# Editing a nanobody against a Bacillaceae cytosolic protein

The target is a cytosolic protein from Bacillaceae, or possibly one domain of it. The site spans several strands, nearby loops and a little of a helix, and mixes hydrophobic, polar and acidic side chains.

Target sequence: MGLKSTLIKLFGNHAETSDTPQDPALKTRYFKVNKDTAYDALYKLFQKKGYDIVAESKDHGEISANIRGKRKMFIVASVIMVQPFRTAIDLTVTVESSLPFDFGYRYRQIQNIYDELKQTLPYITD

Starting nanobody: QVQLQESGGGLVQAGGSLRLSCAASGNPISLRKMGWYRQAPGKEREFVAAIIGFRYTGYADSVKGRFTISRDNAKNTVYLQMNSLKPEDTAVYYCASGGGEYWGQGTQVTVSS

Predicted structure:
């Protein structure tokens, strides 16, 4: 399944973070670092987790990857510096399958990524 | 806060083309995900096209090969180029951001046979 087909699923059946989500656990997390520092930490984390990185651009602050397993998933991450030393890492995770899928599984992937990032980046609590 | 304003709708003959624009302002996180949806009379709103970040695009099967979504980040504007229009493309077209958190007012597209 190609990248374009996965993107359609990202808008249909997906788990994504945002600034004003219905579920507060899906709120986009911010870190007290500049863009390049946050990007590098995220890239290293994806490598550590064994994700298959399919596209990345530090200039645009974007990384996308396949997450292998019984339920193959696709993740698109954005690193967006809104102010000096205030950088968001925004995540969207979908399943490669066309059938309804376990929202809790994608949800846990997002929480795990943020939990690991908090170990290496100074998290901003508001 | 996010503000979205569509333009470019109108009446067009079947087989024709239109280009919709969505002028956007607001929080860069909310503008990372932008999309077009449409709603025909008596039908539910349906997905048309989306763009995530710099280059990730997706389309509904019914519009693939005919419609192209693009963006100009310098202008904070998202476009929907609609070619080979059919009467069944007649709808109000909505710009949306943040995966559906914010919506424009819509622009009418009418395709006559």
């Amino acid at each position: 399944m190609g990248l374009k087909s996965t993107l359609i699923k990202l808008f249909g059946n997906h788990a994504e973070t945002s600034d004003t989500p219905q579920d507060p656990a899906l709120k986009t997390r911010y870190f007290k670092v500049n863009k390049d520092t946050a990007y590098d930490a995220l890239y290293k984390l994806f490598q550590k987790k064994g994700y298959d990185i399919v596209a990345e651009s530090k200039d645009h602050g974007e990384i996308s990857a396949n997450i292998r397993g019984k339920r193959k998933m696709f993740i698109v991450a954005s690193v967006i510096m809104v102010q000096p030393f205030r950088t968001a890492i925004d995540l969207t995770v979908t399943v490669e399958s066309s059938l309804p899928f376990d929202f809790g599984y994608r949800y846990r992937q997002i929480q795990n990524i943020y939990d690991e990032l908090k170990q290496t980046l100074p998290y901003i609590t508001d | 806060q996010v503000q979205l304003q569509e333009s470019g709708g109108g009446l067009v003959q079947a087989g024709g083309s239109l280009r919709l624009s969505c002028a956007a302002s607001g929080n860069p996180i909310s503008l990372r995900k932008m999309g077009w949806y449409r709603q025909a009379p008596g039908k539910e709103r349906e997905f048309v096209a989306a763009i995530i970040g710099f280059r990730y695009t997706g389309y509904a099967d019914s519009v693939k090969g005919r419609f192209t979504i693009s963006r100009d980040n310098a202008k904070n504007t998202v476009y929907l180029q609609m070619n080979s229009l059919k009467p069944e493309d007649t709808a109000v077209y909505y710009c949306a951001s943040g995966g559906g958190e914010y919506w424009g007012q819509g622009t009418q597209v009418t395709v006559s046979s």

Nothing here has been made or assayed, so all structures and binding effects are predictions. Numbering runs sequentially along each chain and follows no antibody scheme. Every round edits the best nanobody so far, called the incumbent, and is compared with it.

## Round 1

What happens when p.Gly99Phe puts an aromatic ring in CDR3?

Prediction: The modelled interface improves, and this design becomes the incumbent. Gly99 only grazes target Glu16, whereas Phe99 lies against target Leu10, His14, Glu16 and Thr92. The ring probably covers surface that glycine leaves bare. The nanobody also repositions, and its Arg32 gives up a salt bridge with target Asp90 while gaining contact with Ile80 and a hydrogen bond to the His60 backbone.

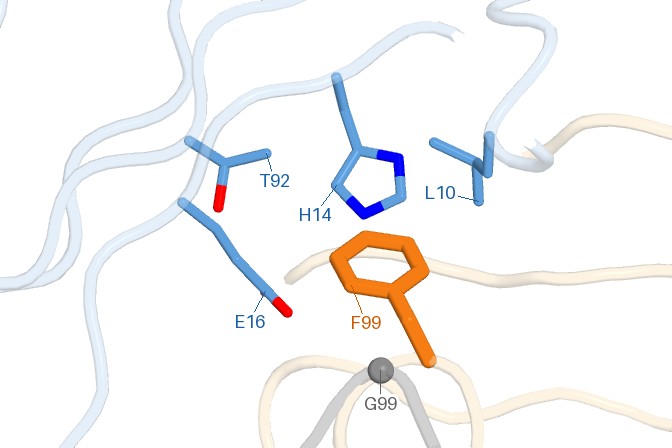
The p.Gly99Phe edit with target Leu10, His14, Glu16 and Thr92; close-ups show old side chains in gray, new ones in orange and target residues in blue. Dashes in these pictures mark polar contacts in a single prediction; some don't hold up in repeat predictions, and the text doesn't count them.

## Round 2

How does the design fare with p.Ile29Val in CDR1 and p.Arg55Ser in CDR2?

Prediction: The pair is predicted to boost binding and is carried forward. Ile29 touches target Ile80, Ala88 and Asp90; the smaller Val29 keeps Ile80 and otherwise meets Asp19 and Tyr30. Arg55 rests against target Ala55, while Ser55 just brushes target Glu62. Smaller side chains may seat the loops more easily, but neither edit can be credited alone.

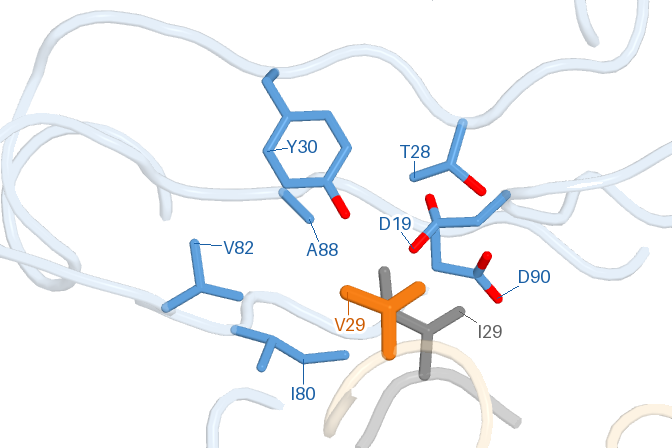
The p.Ile29Val edit with target residues including Asp19, Tyr30, Ile80, Ala88 and Asp90.

## Round 3

What does p.Pro28Ile do in CDR1?

Prediction: Predicted affinity is essentially unchanged, so the incumbent stays. Both proline and isoleucine sit against target Ile80 and Val82, a hydrophobic patch that seems content with either. Binder Glu101 gains some packing with target Thr20, to no clear effect.

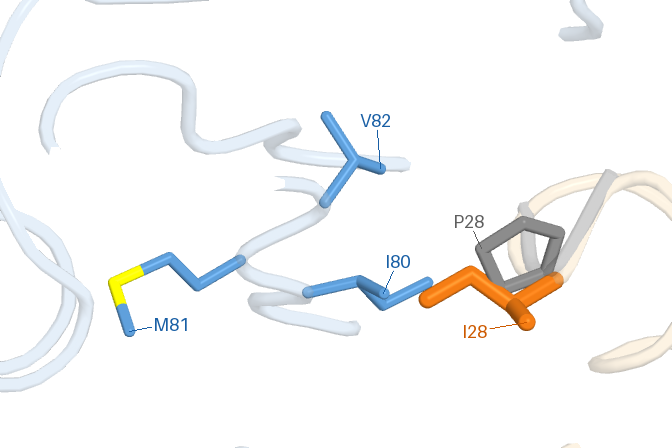
The p.Pro28Ile edit with target Ile80, Met81 and Val82.

## Round 4

Does the extra methyl group of p.Ser55Thr in CDR2 matter?

Prediction: The modelled interface holds steady, and the edit is not kept. Like serine, threonine only skims target Glu62, so the methyl apparently finds nothing useful to cover.

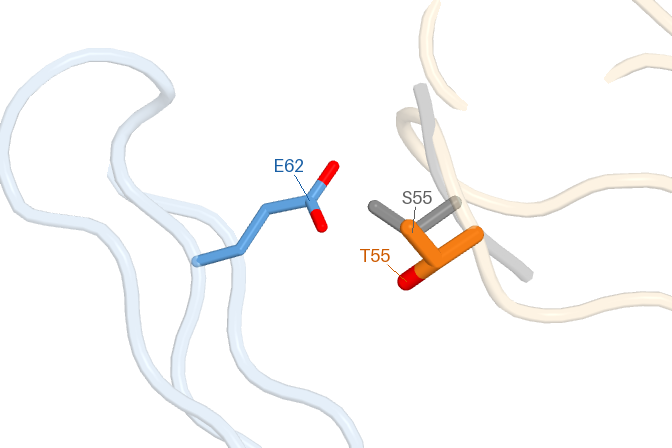
The p.Ser55Thr edit with target Glu62.

## Round 5

What follows from p.Val29Leu in CDR1 together with p.Glu101Asp in CDR3?

Prediction: Predicted affinity is much lower, and the incumbent stands. Leu29 keeps target Asp19 but trades Tyr30 and Ile80 for Thr28 and Asp90. Glu101 hydrogen-bonds to target Thr20, including its backbone, whereas Asp101 has no lasting partner, perhaps because it is too short. The binding orientation changes too, and either edit could be responsible.

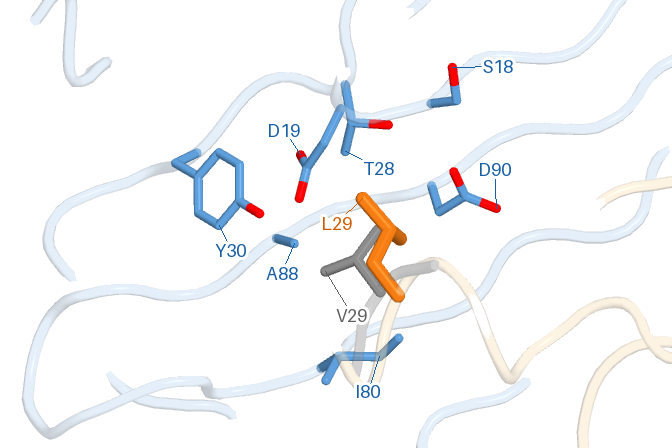
The p.Val29Leu edit with target residues including Asp19, Thr28, Tyr30, Ile80 and Asp90.

## Round 6

What is the effect of p.Asn27Lys, p.Arg32His and p.Lys33Arg in CDR1, plus p.Ile52Thr in CDR2?

Prediction: The set is predicted to diminish binding sharply and is discarded. The variant cannot be placed reliably, so its contacts are unknown. In the incumbent, Asn27 hydrogen-bonds to target Asp19 and Ile52 touches Thr92. Binder Arg32 forms a salt bridge with target Glu62, and Lys33 does so with Glu16 and Asp90. Histidine is shorter than arginine and mostly uncharged, one plausible cost among several.

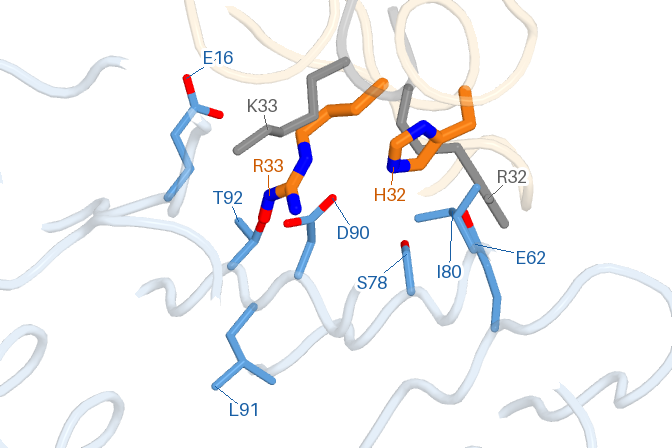
The p.Arg32His and p.Lys33Arg edits with target residues including Glu16, Glu62, Ser78, Ile80 and Asp90.

## Round 7

How do p.Asn27Gly and p.Pro28Tyr in CDR1, p.Gly58Leu in CDR2 and p.Glu101Arg in CDR3 fare together?

Prediction: The modelled interface deteriorates greatly, leaving the incumbent in place. The nanobody sits differently, Gly27 loses the hydrogen bond to target Asp19, and Tyr28 retains target Val82 but not Ile80. Binder position 58 makes no stable contact either way. Arg101 preserves the hydrogen bonds to target Thr20 despite its reversed charge, so suspicion falls on CDR1, though no edit is isolated.

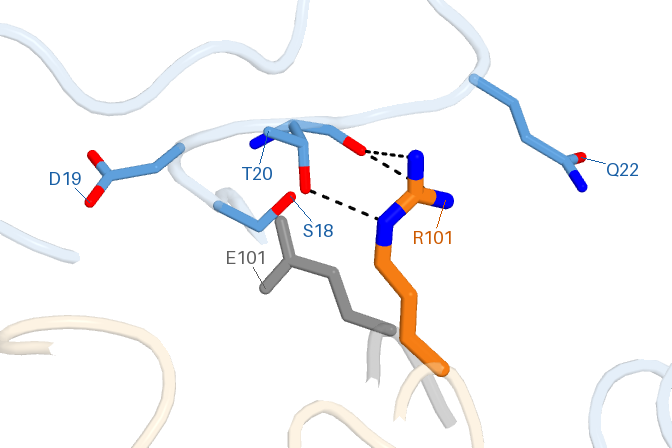
The p.Glu101Arg edit with target Ser18, Asp19, Thr20 and Gln22.

## Round 8

What happens when p.Phe54Leu replaces a ring in CDR2?

Prediction: Modelled affinity stays about level, and the incumbent remains. Leu54 loses side-chain packing with target Glu62 but still touches His60 and keeps the backbone hydrogen bond to Glu62. That bond needs no particular side chain, which may explain the tolerance.

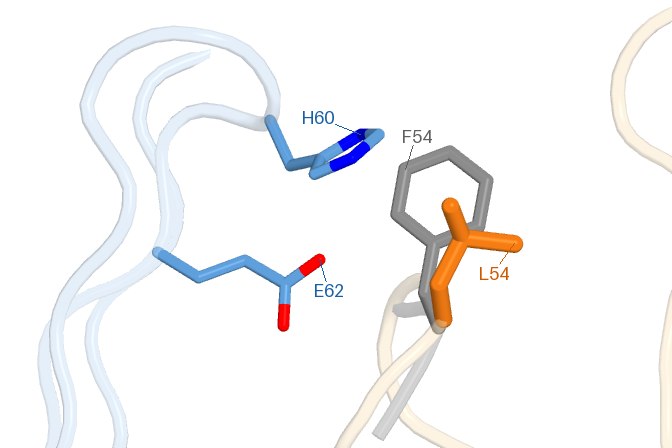
The p.Phe54Leu edit with target His60 and Glu62.

## Round 9

What comes of combining p.Val29Ala in CDR1 with p.Phe54Arg in CDR2?

Prediction: These edits are predicted to diminish binding greatly, and both are dropped. Where valine nestles against target Asp19, Tyr30 and Ile80, Ala29 only grazes Tyr30, Ile80, Val82 and Ala88. Arg54 keeps the same contacts as leucine in round 8, so an underfilled position 29 is the likelier cause, although the new charge may contribute. Binder Arg32 also loses its bond to the target His60 backbone, and a new bond from binder Ser30 to target Asp19 does not compensate.

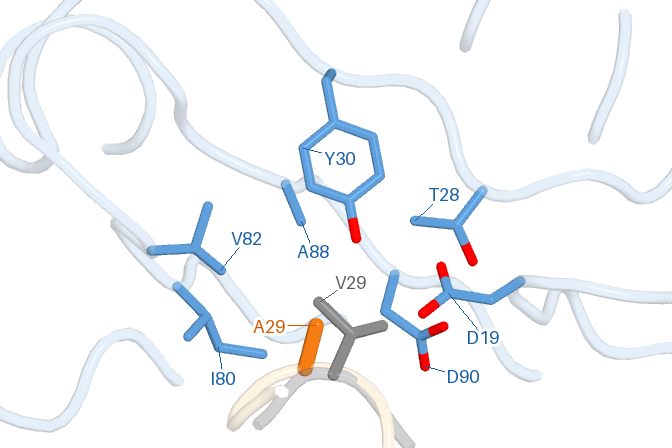
The p.Val29Ala edit with target residues including Asp19, Tyr30, Ile80, Val82 and Ala88.

## Round 10

What results from p.Pro28Ile in CDR1, p.Gly58Asn in CDR2, and p.Gly98Asn and p.Tyr102Asp in CDR3?

Prediction: Predicted affinity is higher, and all four edits enter the incumbent. Ile28 again meets target Ile80 and Val82, and Asn58 stays out of contact. Asn98 extends glycine's faint touch on target Glu16 to Thr17 and Ser18. Asp102 loses tyrosine's marginal contact with target Thr20, and binder Glu101 loses its bond to that residue's backbone. These contacts do not explain the gain. Since p.Pro28Ile alone is neutral, the other edits or the combination probably matter.

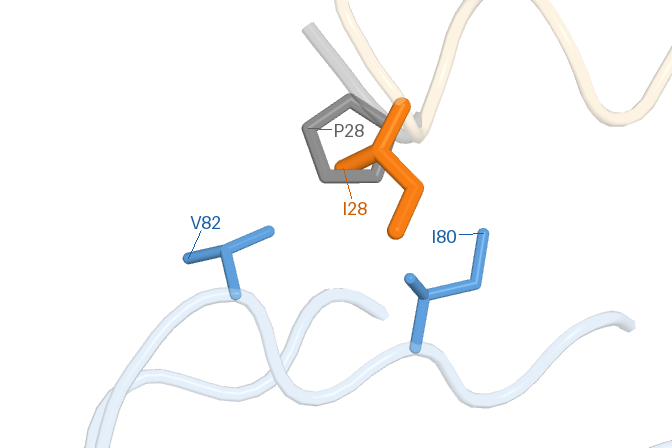
The p.Pro28Ile edit with target Ile80 and Val82.

## Round 11

How does p.Phe99Leu in CDR3 affect the design?

Prediction: The modelled interface deteriorates, so Phe99 stays. Leucine keeps target Glu16 and picks up Phe11, but loses His14 and Thr92. With both glycine and leucine faring worse than phenylalanine, this spot seems to reward a broad, flat ring.

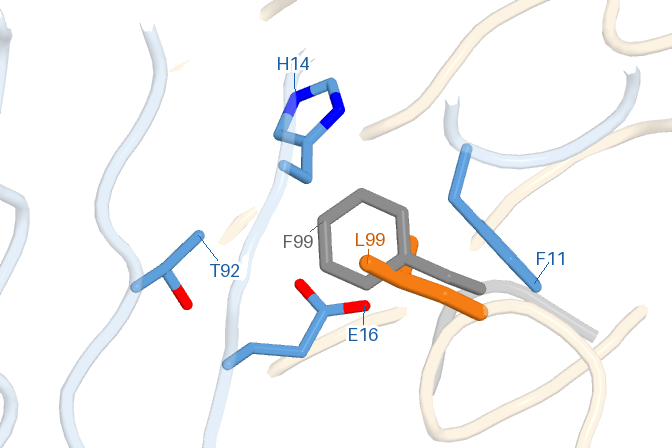
The p.Phe99Leu edit with target Phe11, His14, Glu16 and Thr92.

## Round 12

What do p.Val29Ile in CDR1 and p.Phe54Tyr in CDR2 do together?

Prediction: Predicted binding hardly moves, and neither edit is adopted. Ile29 keeps valine's current contacts with target Ile80 and Asp90 but loses Asp19, and binder Arg32 slips off target Ser78. Tyr54 preserves the contact with target His60 and the backbone bond to Glu62. Isoleucine and valine, both branched near the backbone, look interchangeable here, hinting that round 2's gain owes more to p.Arg55Ser.

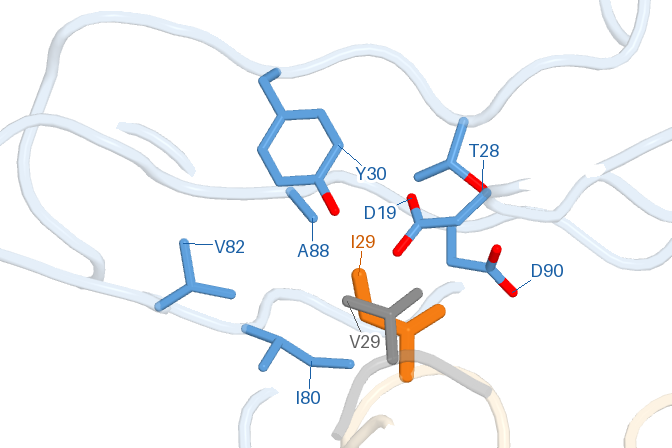
The p.Val29Ile edit with target residues including Asp19, Tyr30, Ile80 and Asp90.

## Round 13

What is the outcome of p.Tyr56Ile in CDR2?

Prediction: This edit is predicted to diminish binding and is set aside. Tyr56 spans target Phe74 and Val76, while isoleucine reaches only Val76. Neighbouring binder Ser55 also loses the hydrogen bond it now makes to target Glu62. The ring probably supplies aromatic contact and helps position the loop.

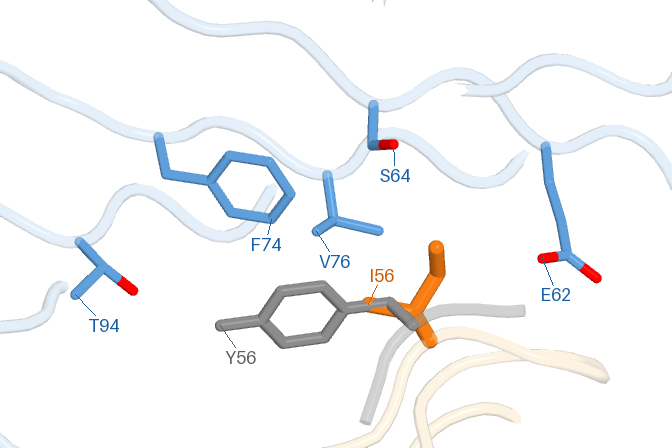
The p.Tyr56Ile edit with target Glu62, Ser64, Phe74, Val76 and Thr94.

## Round 14

How does the design respond to p.Ile28Ser and p.Val29Ser in CDR1, with p.Ile52Tyr and p.Ser55Asn in CDR2?

Prediction: Predicted affinity is far lower, and the incumbent is retained. No dependable binding arrangement emerges, so only the old contacts offer clues. Small polar serines replace the hydrophobic pair that covers target Ile80. Tyrosine may crowd the space Ile52 occupies by target Val76 and Thr92, and asparagine may disturb Ser55's bond to target Glu62. The blame cannot be apportioned.

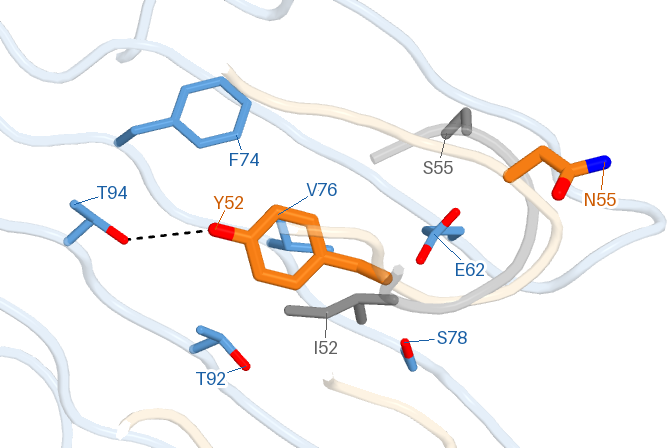
The p.Ile52Tyr and p.Ser55Asn edits with target residues including Glu62, Phe74, Val76 and Thr92.

## Round 15

What happens with p.Lys33Arg in CDR1, p.Ser55Asp and p.Tyr56Glu in CDR2, and p.Phe99Pro in CDR3?

Prediction: The modelled interface deteriorates severely, and the set is rejected. The variant's placement is too uncertain to read. It lacks the rings at binder positions 56 and 99, each costly to replace alone, and adds acids near the incumbent's contact with target Glu62, inviting repulsion. Arginine might also disturb Lys33's links to target Asp90 and the Thr17 backbone, but that edit is never tried alone.

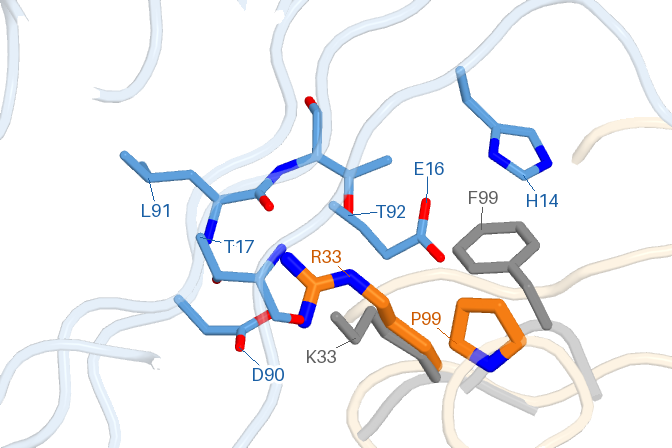
The p.Lys33Arg and p.Phe99Pro edits, laid onto the incumbent's pose, with target residues including His14, Glu16, Thr17, Asp90 and Thr92.

## Round 16

What follows from p.Asn27Tyr in CDR1, plus p.Asn98Asp, p.Gly100Pro and p.Glu101Asp in CDR3?

Prediction: Modelled affinity is much lower, so the incumbent holds. The variant settles into no trustworthy position. The edits put at risk Asn27's hydrogen bond to target Asp19 and Glu101's bonds to target Ser18 and Thr20. Asp98 could be repelled by target Glu16, and proline could constrain the loop where Gly100 brushes target Leu7. Any of these may contribute.

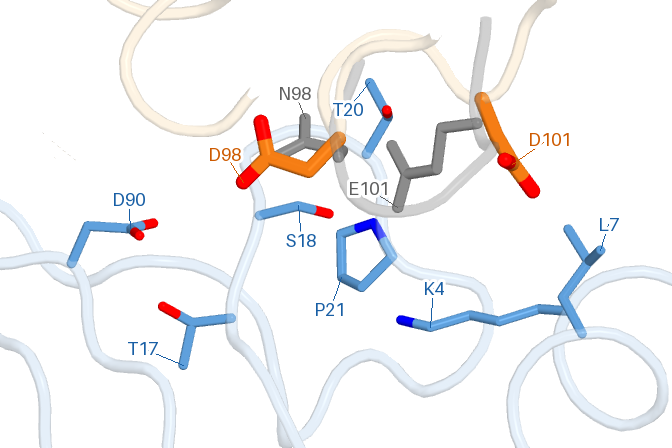
The p.Glu101Asp and p.Asn98Asp edits, laid onto the incumbent's pose, with target residues including Leu7, Thr17, Ser18 and Thr20.

## The resulting design

The best design overall comes from round 10 and carries p.Pro28Ile, p.Ile29Val, p.Arg55Ser, p.Gly58Asn, p.Gly98Asn, p.Gly99Phe and p.Tyr102Asp. Its predicted affinity is far higher than the starting nanobody's, though confidence in the modelled interface is only moderate.

Final nanobody: QVQLQESGGGLVQAGGSLRLSCAASGNIVSLRKMGWYRQAPGKEREFVAAIIGFSYTNYADSVKGRFTISRDNAKNTVYLQMNSLKPEDTAVYYCASNFGEDWGQGTQVTVSS

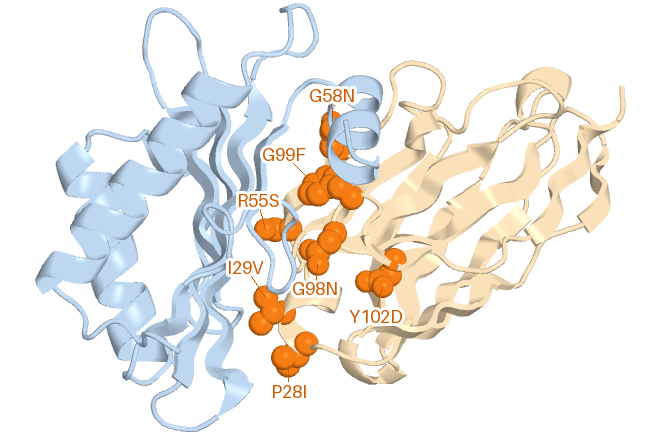
The final complex, with the target in pale blue, the nanobody in pale orange and side chains that differ from the start as orange spheres.

## What this target wants

The predictions most clearly favor aromatic rings at binder position 99, against target His14, Glu16 and Thr92, and at 56, against target Phe74 and Val76. They also favor hydrophobic cover around target Ile80, with proline or isoleucine at binder position 28 and valine or isoleucine at 29. Binder position 54 accepts phenylalanine, leucine or tyrosine, and 55 accepts serine or threonine near target Glu62.

The best model also keeps binder Asn27 bonded to target Asp19, Arg32 to the His60 and Gly61 backbone, Lys33 to Asp90, and Glu101 to Ser18 and Thr20, with binder Ile52 against target Val76 and Thr92. Every variant altering these binder residues is predicted to bind far worse, but always with several edits, so their individual importance is uncertain.

The predictions argue against swapping the rings at 56 and 99 for aliphatic side chains. More tentatively, they disfavor leucine or very small residues at 29, aspartate at 101, and new acids facing target Glu16 or Glu62.